The surface this nanobody covers on Protein yippee-like, from Mesangiospermae, is a patch of strands with a short helical stretch beside it. A basic loop borders one part of the patch, and a loop bearing a methionine borders another.

Target sequence: MLRCTMILFLKLFRHGRAFLFSHAMNITVGPKEDRHLMTGLHTVADVHCVDCREVLGWKYERAYEASQKYKEGKFILEKSKIVRDNW

Starting nanobody: QVQLVESGGGLVQAGGSLRLSCAASGSVSIIDYMGWYRQAPGKERELVAAIEVGDGKTYYADSVKGRFTISRDNAKNTVYLQMNSLKPEDTAVYYCAAEEEIRHKYYWGQGTQVTVSS

Predicted complex (target, then binder):
Amino acid sequence: MLRCTMILFLKLFRHGRAFLFSHAMNITVGPKEDRHLMTGLHTVADVHCVDCREVLGWKYERAYEASQKYKEGKFILEKSKIVRDNW
Amino acid sequence: QVQLVESGGGLVQAGGSLRLSCAASGSVSIIDYMGWYRQAPGKERELVAAIEVGDGKTYYADSVKGRFTISRDNAKNTVYLQMNSLKPEDTAVYYCAAEEEIRHKYYWGQGTQVTVSS
């Protein structure tokens, strides 16, 4: 599996397999879909690497719970699929 | 690969309290959220409370705010639900749940019955 190089900014703390980022470059955003997460209904879109087309995670397009609005516009990306470069 | 074991359910009179526990084992490092759902007969399963494993941020259904408190013991990979001021409408099977958010995976316990008599 070829690891993709991405430009990621403003990592927000996250436990588990993923990091939450405020910005991501060298990615494409797929179609929107609704998902029922533990913290409520969200509209999300899968995020793909521009180079290898692998799904890296998703973008939070909308959060319907007020407490979850801080996620809107942000990217949750799997740690194992991203290469740490000049973090 | 995450196993969840609940305990602490039972019968209690209205106005009483119960404390539920849920111990997680297995590949627990992949879990982003843990929480409690409940399901009364003839109703859909609903979220009661959730806690973010990393920063400990908590979330509650409106129907339980101020009465229930979720907490986590990081060292034991265990979450607790302190249920105070119980009402008959809180009667349900309570399920511990864990979410691996990035992969849309839920892990469920077998459930523990909570019955609140008037």
């Amino acid at each position: 599996m070829l690891r993709c190089t991405m430009i990621l900014f403003l990592k927000l703390f996250r436990h588990g397999r993923a990091f939450l980022f405020s910005h991501a470059m060298n990615i494409t955003v797929g179609p929107k879909e609704d998902r029922h997460l533990m913290t409520g209904l969200h509209t999300v879109a899968d995020v793909h690497c521009v180079d290898c087309r692998e799904v890296l995670g998703w973008k939070y397009e909308r959060a319907y719970e007020a407490s979850q609005k801080y996620k809107e516009g942000k990217f949750i990306l799997e740690k194992s699929k991203i290469v740490r470069d000049n973090w | 690969q995450v196993q969840l074991v609940e305990s602490g359910g039972g019968l209690v009179q209205a106005g009483g309290s119960l404390r539920l526990s849920c111990a997680a084992s297995g590949s627990v490092s992949i879990i982003d959220y843990m929480g409690w759902y409940r399901q009364a007969p003839g109703k859909e399963r609903e979220l009661v409370a959730a806690i973010e494993v990393g920063d400990g941020k908590t979330y509650y259904a409106d129907s339980v705010k101020g009465r229930f408190t979720i907490s986590r013991d990081n060292a034991k990979n265990t979450v607790y639900l302190q249920m105070n001021s119980l009402k008959p409408e809180d009667t349900a099977v309570y399920y511990c749940a864990a979410e691996e958010e990035i992969r849309h995976k839920y892990y469920w316990g077998q459930g523990t019955q909570v019955t609140v008599s008037s």

Residues are numbered sequentially along each chain, not by an antibody scheme. Every structure and outcome here comes from computational prediction of the interface, with nothing measured.

At the start, the nanobody's CDR3 lies over target Trp58 and Ile76 and forms salt bridges with Arg14, Arg17, Lys71 and Glu78. CDR1 and CDR2 meet the basic loop around target His15, while several nanobody side chains, some from the framework, gather around target Met38. Each design adds one mutation to the running best.

Gly35 to Leu, in CDR1, brings a large predicted loss. The glycine only grazes target Met38, and with leucine the complex has no reliable pose. Since nanobody Tyr33, Tyr37 and Ala50 already surround the methionine, there may be no room for another side chain.

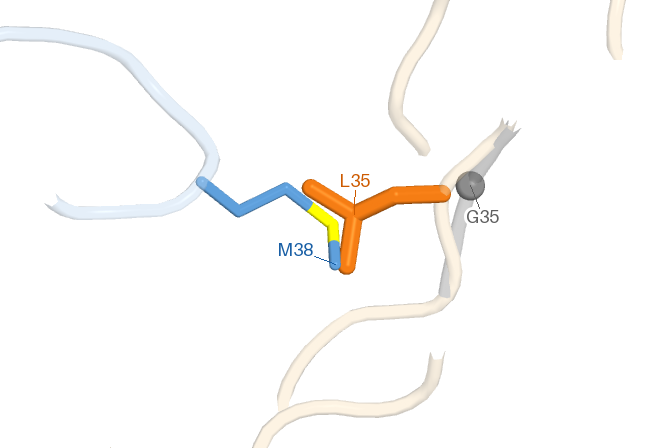
Gly35 to Leu near target Met38, with the variant laid onto the earlier pose; in close-ups the old side chain is gray, the new one orange and target residues blue. Throughout, dashed lines are the polar contacts of just the one model drawn; the text goes by what most predictions agree on, which may be fewer bonds.

Tyr59 to Leu, in CDR2, gives a predicted gain and becomes the running best. The tyrosine packs against target Thr39, Ser67 and Gln68 and hydrogen-bonds to Gln68, whereas leucine just brushes Thr39, Glu65 and Ser67. Meanwhile nanobody Ile102 picks up packing with target Arg17 and Glu78. The local contacts do not explain the gain, though a smaller residue here may let CDR3 settle better.

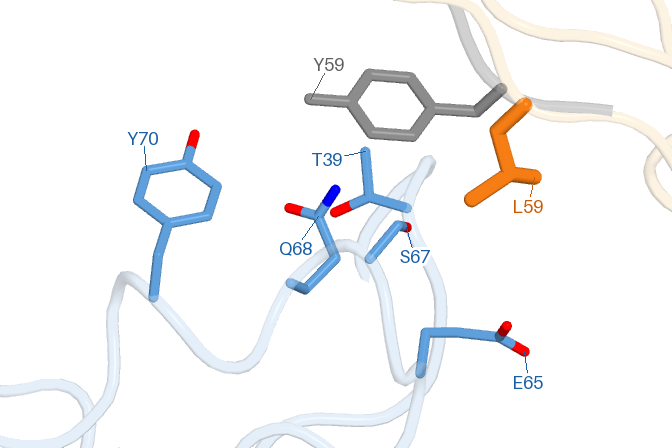
Tyr59 to Leu, with target Thr39, Glu65, Ser67, Gln68 and Tyr70.

Asp32 to Leu, in CDR1, produces a large predicted loss. The aspartate lightly touches target His15, Gly16 and Arg17, and the mutant cannot be placed with confidence. An acid presumably suits this basic loop far better than a hydrocarbon does, even without close contact.

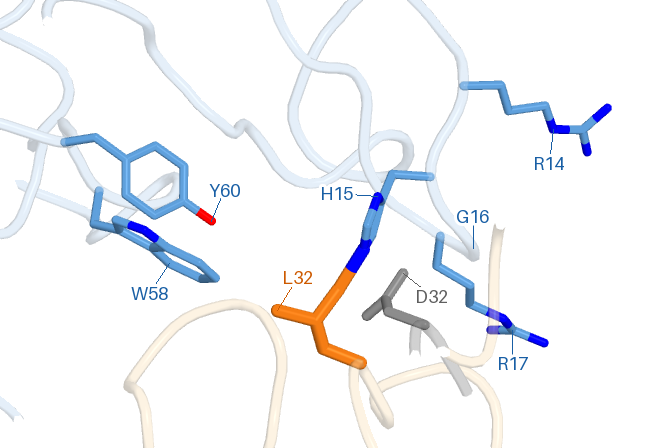
Asp32 to Leu, with target Arg14, His15, Gly16 and Arg17.

Ser29 to Asp, also in CDR1, leaves the prediction about level, so serine stays. Serine skims target Gly16, and aspartate skims His15 and Gly16. The added charge finds no partner, which suggests a position at the rim of the interface.

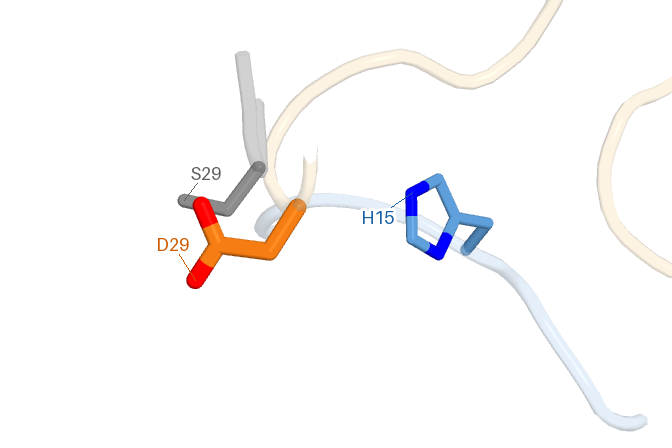
Ser29 to Asp, beside target His15.

Gly54 to Asn, in CDR2, makes no real predicted difference and is not kept. Where glycine hardly reaches target His15, asparagine hydrogen-bonds to the backbone of Phe13 and His15 and packs against Phe13. Nanobody Ser29 gains backbone hydrogen bonds too. However, nanobody Leu47 loses its packing with target Met38, and Ile102 with Arg17, so the changes may cancel.

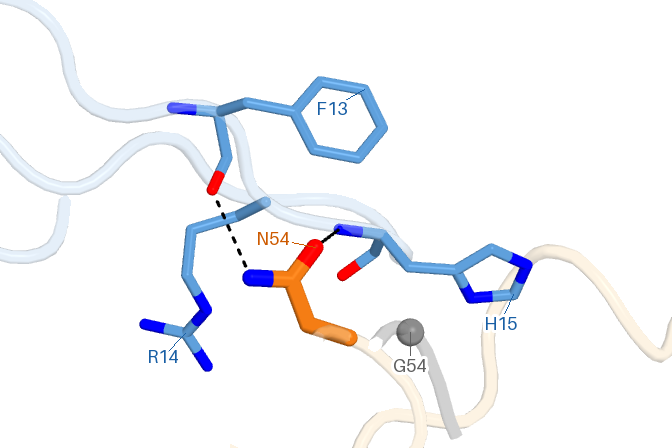
Gly54 to Asn, with target Phe13, Arg14 and His15.

Ile102 to Gly, in CDR3, comes with a large predicted loss. The isoleucine nestles among target Arg17, Ala18, Gly57, Trp58, Ile76, Leu77 and Glu78, while glycine keeps only faint contact with His15, Trp58 and Ile76. Nanobody Glu100 also stops packing against Arg17. Removing the side chain probably leaves a largely nonpolar hollow unfilled and makes the loop more flexible.

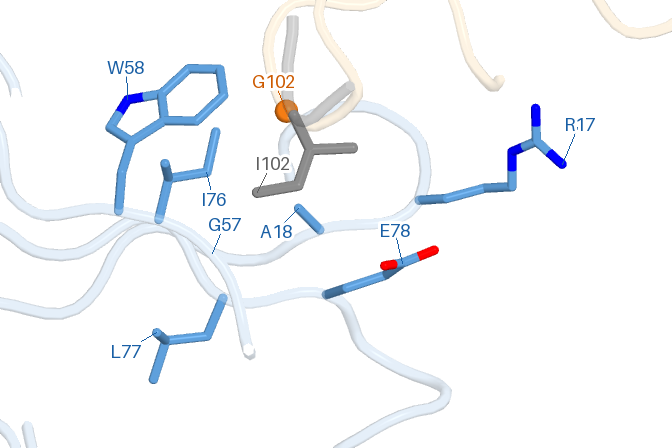
Ile102 to Gly, with target Arg17, Ala18, Trp58, Ile76 and Glu78.

With Ser29 to Asn, the predicted result is essentially unchanged, and serine again stays. Asparagine extends serine's glancing contact with target Gly16 to His15 and Arg17. Farther off, nanobody His104 gains a hydrogen bond to target Arg35 and packing with Trp58, to no net benefit. Position 29 seems indifferent among these small polar residues.

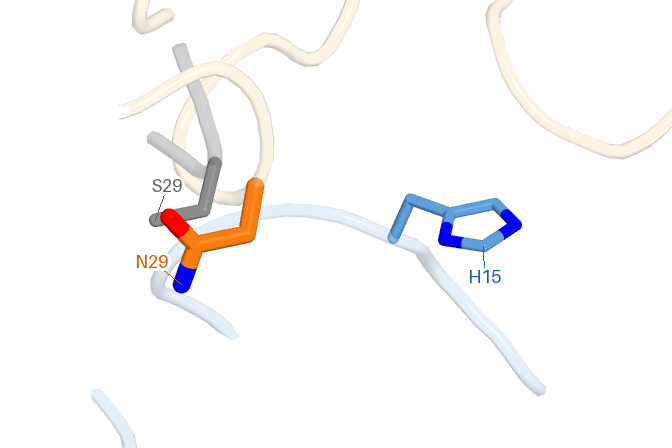
Ser29 to Asn, beside target His15.

Ile102 to Phe is predicted to be roughly neutral, so it is not carried forward. The ring retains packing with target Ala18, Gly57, Trp58, Ile76 and Glu78 but gives up Arg17 and Leu77. Nanobody Glu100 loses its salt bridge and packing with Arg17, and Glu101 its packing with Leu37. The hollow apparently accepts a larger hydrophobe, at some cost to the neighbours.

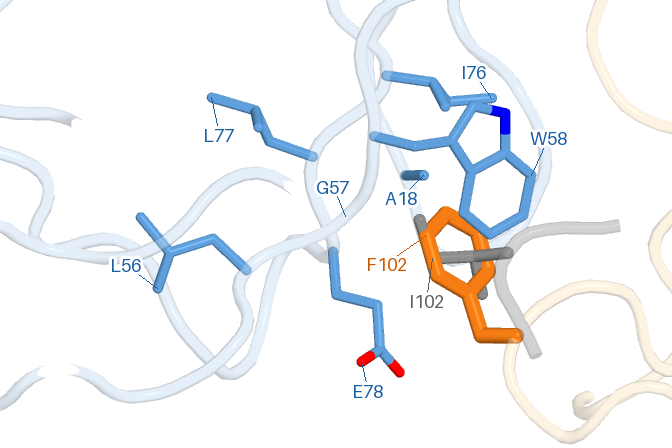
Ile102 to Phe, with target Ala18, Gly57, Trp58, Ile76 and Glu78.

Ile102 to Val yields a predicted gain and joins Leu59 in the running best. Valine still packs against target Arg17, Ala18, Ile76 and Glu78. It drops the packing with Gly57, Trp58 and Leu77, but its backbone now hydrogen-bonds to Trp58. Taken with glycine and phenylalanine, this suggests that the hollow needs a nonpolar side chain, and that a compact one lets the main chain approach the target strand.

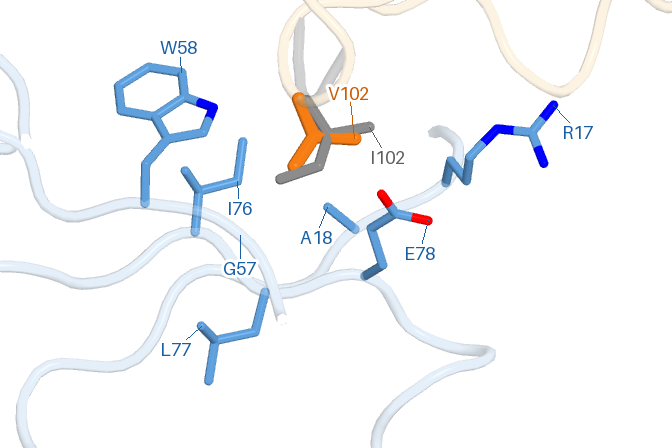
Ile102 to Val, with target Arg17, Ala18, Trp58, Ile76 and Glu78.

Ile31 to Gly, in CDR1, results in a predicted loss. Neither residue makes much contact, isoleucine grazing target His15 and glycine Gly16. The differences lie elsewhere: nanobody Glu101 loses its salt bridge to target Lys71, and Val102 loses both its Ala18 packing and its hydrogen bond to Trp58. New contacts from nanobody Tyr33, Glu52 and Asp55 do not compensate. The isoleucine may help hold the loops in shape.

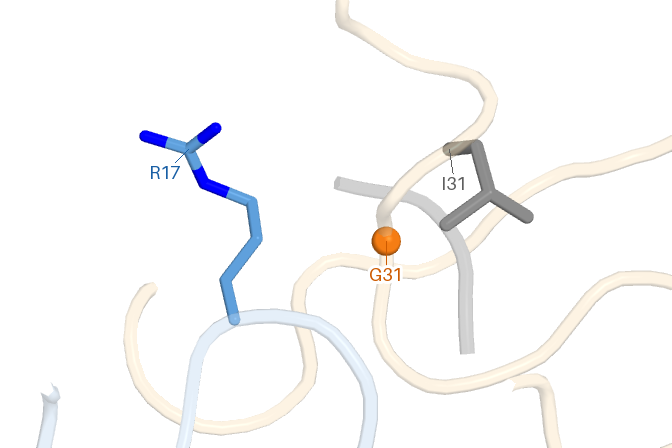
Ile31 to Gly, near target Arg17.

For His104 to Tyr, in CDR3, the outcome is a predicted gain, and the running best takes it up alongside Leu59 and Val102. Histidine packs against target Arg35 and Leu37. Tyrosine keeps both, adds packing with His36 and hydrogen-bonds to that residue's backbone. The longer aromatic side chain seems well matched to this stretch, offering a flat face and a polar tip.

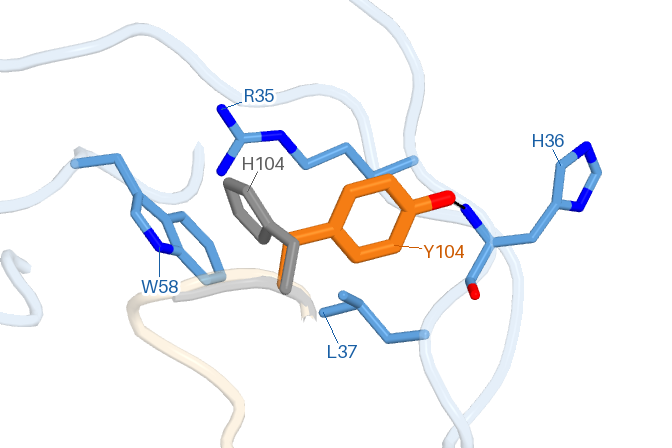
His104 to Tyr, with target Arg35, His36, Leu37 and Trp58.

Ile30 to Met, in CDR1, leads to a large predicted loss. Methionine preserves isoleucine's packing with target Arg17 and even reaches Glu78. But nanobody Asp32 loses the salt bridge it makes with target Arg14 in the running best, Val53 comes off His15, and Glu100 no longer packs against Arg17. The longer, more flexible chain may unsettle the fit along the whole basic loop.

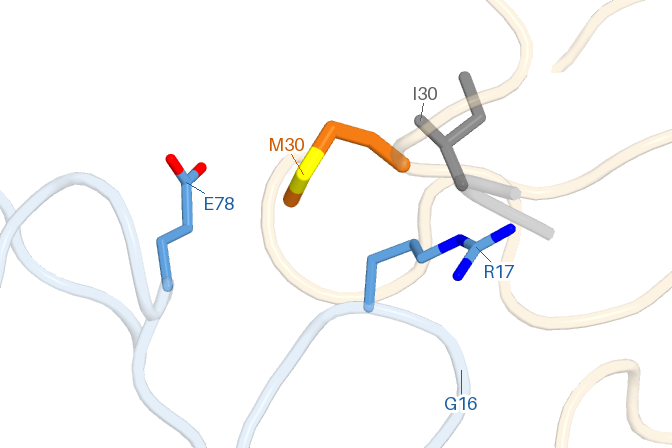
Ile30 to Met, with target Gly16, Arg17 and Glu78.

A large predicted loss follows from Asp32 to Gln. The salt bridge to target Arg14 gives way to packing against His15. Nanobody Val53 loses its own contact with His15, while Glu101 and Arg103 stop packing against target Ile76 and Glu78, respectively. With both leucine and glutamine faring so poorly, the short acidic side chain looks important, and polarity alone seems insufficient.

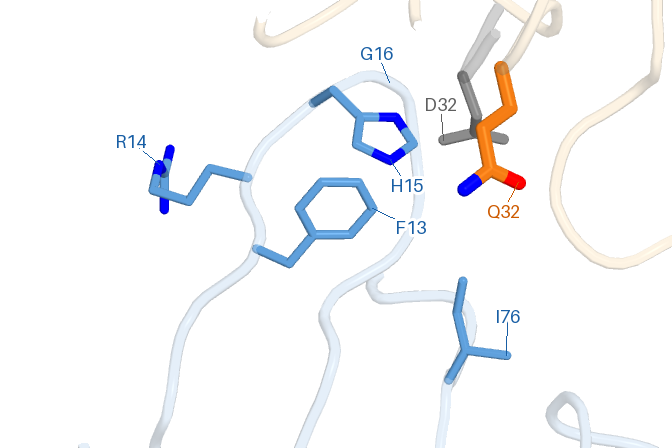
Asp32 to Gln, with target Phe13, Arg14, His15 and Gly16.

Ala98 to Glu, at the base of CDR3, incurs a large predicted loss. Both residues make only marginal contact with target Met38. Nanobody Tyr33 and Glu52 gain contacts with target His15 as Val53 leaves it, and both Asp32 and Glu101 lose their salt bridges to Arg14. A bulkier, charged residue here plausibly distorts the loops that hold that arginine.

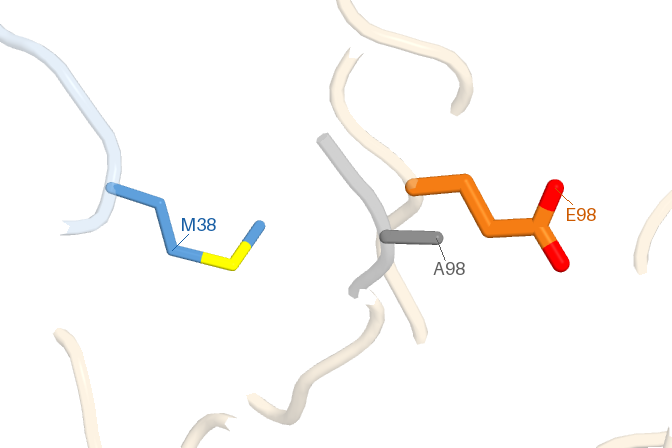
Ala98 to Glu, near target Met38.

Arg103 to Lys, in CDR3, registers as a predicted loss. Arginine packs against target Arg17, despite their like charges, and both packs and forms a salt bridge with Glu78. Lysine keeps only the Glu78 packing, and nanobody Asp32 loses its bridge to Arg14, although Val102 gains contact with target Leu77. The broad guanidinium group probably spans this site in a way that lysine's amine cannot.

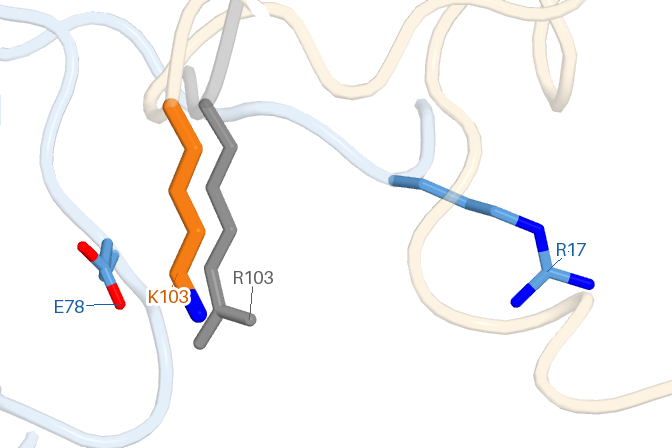
Arg103 to Lys, with target Arg17 and Glu78.

Glu101 to Phe, in CDR3, causes a large predicted loss. The glutamate forms salt bridges with target Arg14 and Lys71, hydrogen-bonds to Tyr60 and packs against Leu37, Trp58 and Ile76. Phenylalanine retains that packing and adds His15, but makes none of the polar bonds. The nanobody also loses the links from Asp32 to Arg14, Tyr33 to Lys71 and Tyr37 to Met38, with new His15 contacts in exchange. Despite its nonpolar walls, this site appears to need a carboxylate.

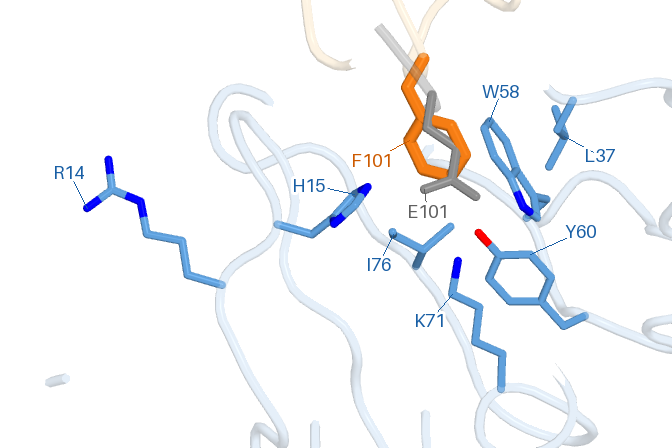
Glu101 to Phe, with target Arg14, Leu37, Trp58, Tyr60, Lys71 and Ile76.

The best design overall carries Tyr59 to Leu, Ile102 to Val and His104 to Tyr. It shows a large predicted gain over the start, with moderate confidence in the modelled interface.

Final nanobody: QVQLVESGGGLVQAGGSLRLSCAASGSVSIIDYMGWYRQAPGKERELVAAIEVGDGKTLYADSVKGRFTISRDNAKNTVYLQMNSLKPEDTAVYYCAAEEEVRYKYYWGQGTQVTVSS

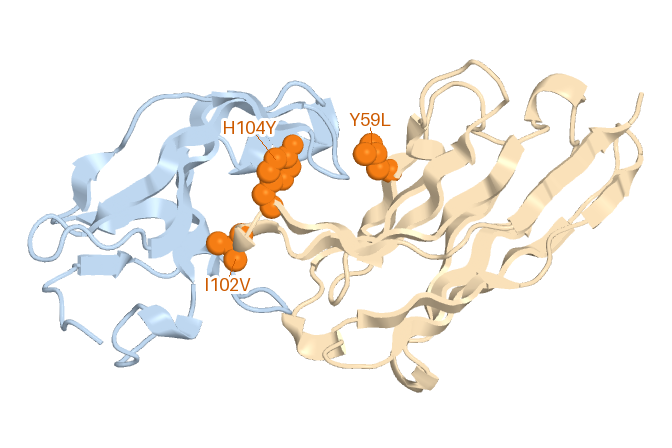
The whole final complex, with the target pale blue, the nanobody pale orange and the side chains that differ from the start as orange spheres.

For this target, the predictions favor an interface carried mainly by CDR3. They call for glutamate at nanobody position 101 to pair with target Arg14 and Lys71, a compact hydrophobe such as valine at 102 near Ala18 and Ile76, arginine at 103 facing Glu78, and tyrosine at 104 along Arg35 to Leu37. Outside that loop, they favor aspartate at 32, isoleucine at 30 and 31, and leucine over tyrosine at 59. Target Met38 stays enclosed by nanobody Tyr33, Tyr37, Leu47, Ala50, Glu99 and Tyr106, none of which is varied here.

Nanobody positions 29 and 54 tolerate the polar replacements tried, with no predicted benefit. The changes to avoid are neutralizing the acids at 32 and 101, stripping the side chain from 31 or 102, swapping in methionine at 30 or lysine at 103, and adding bulk at 35 or 98 beside target Met38.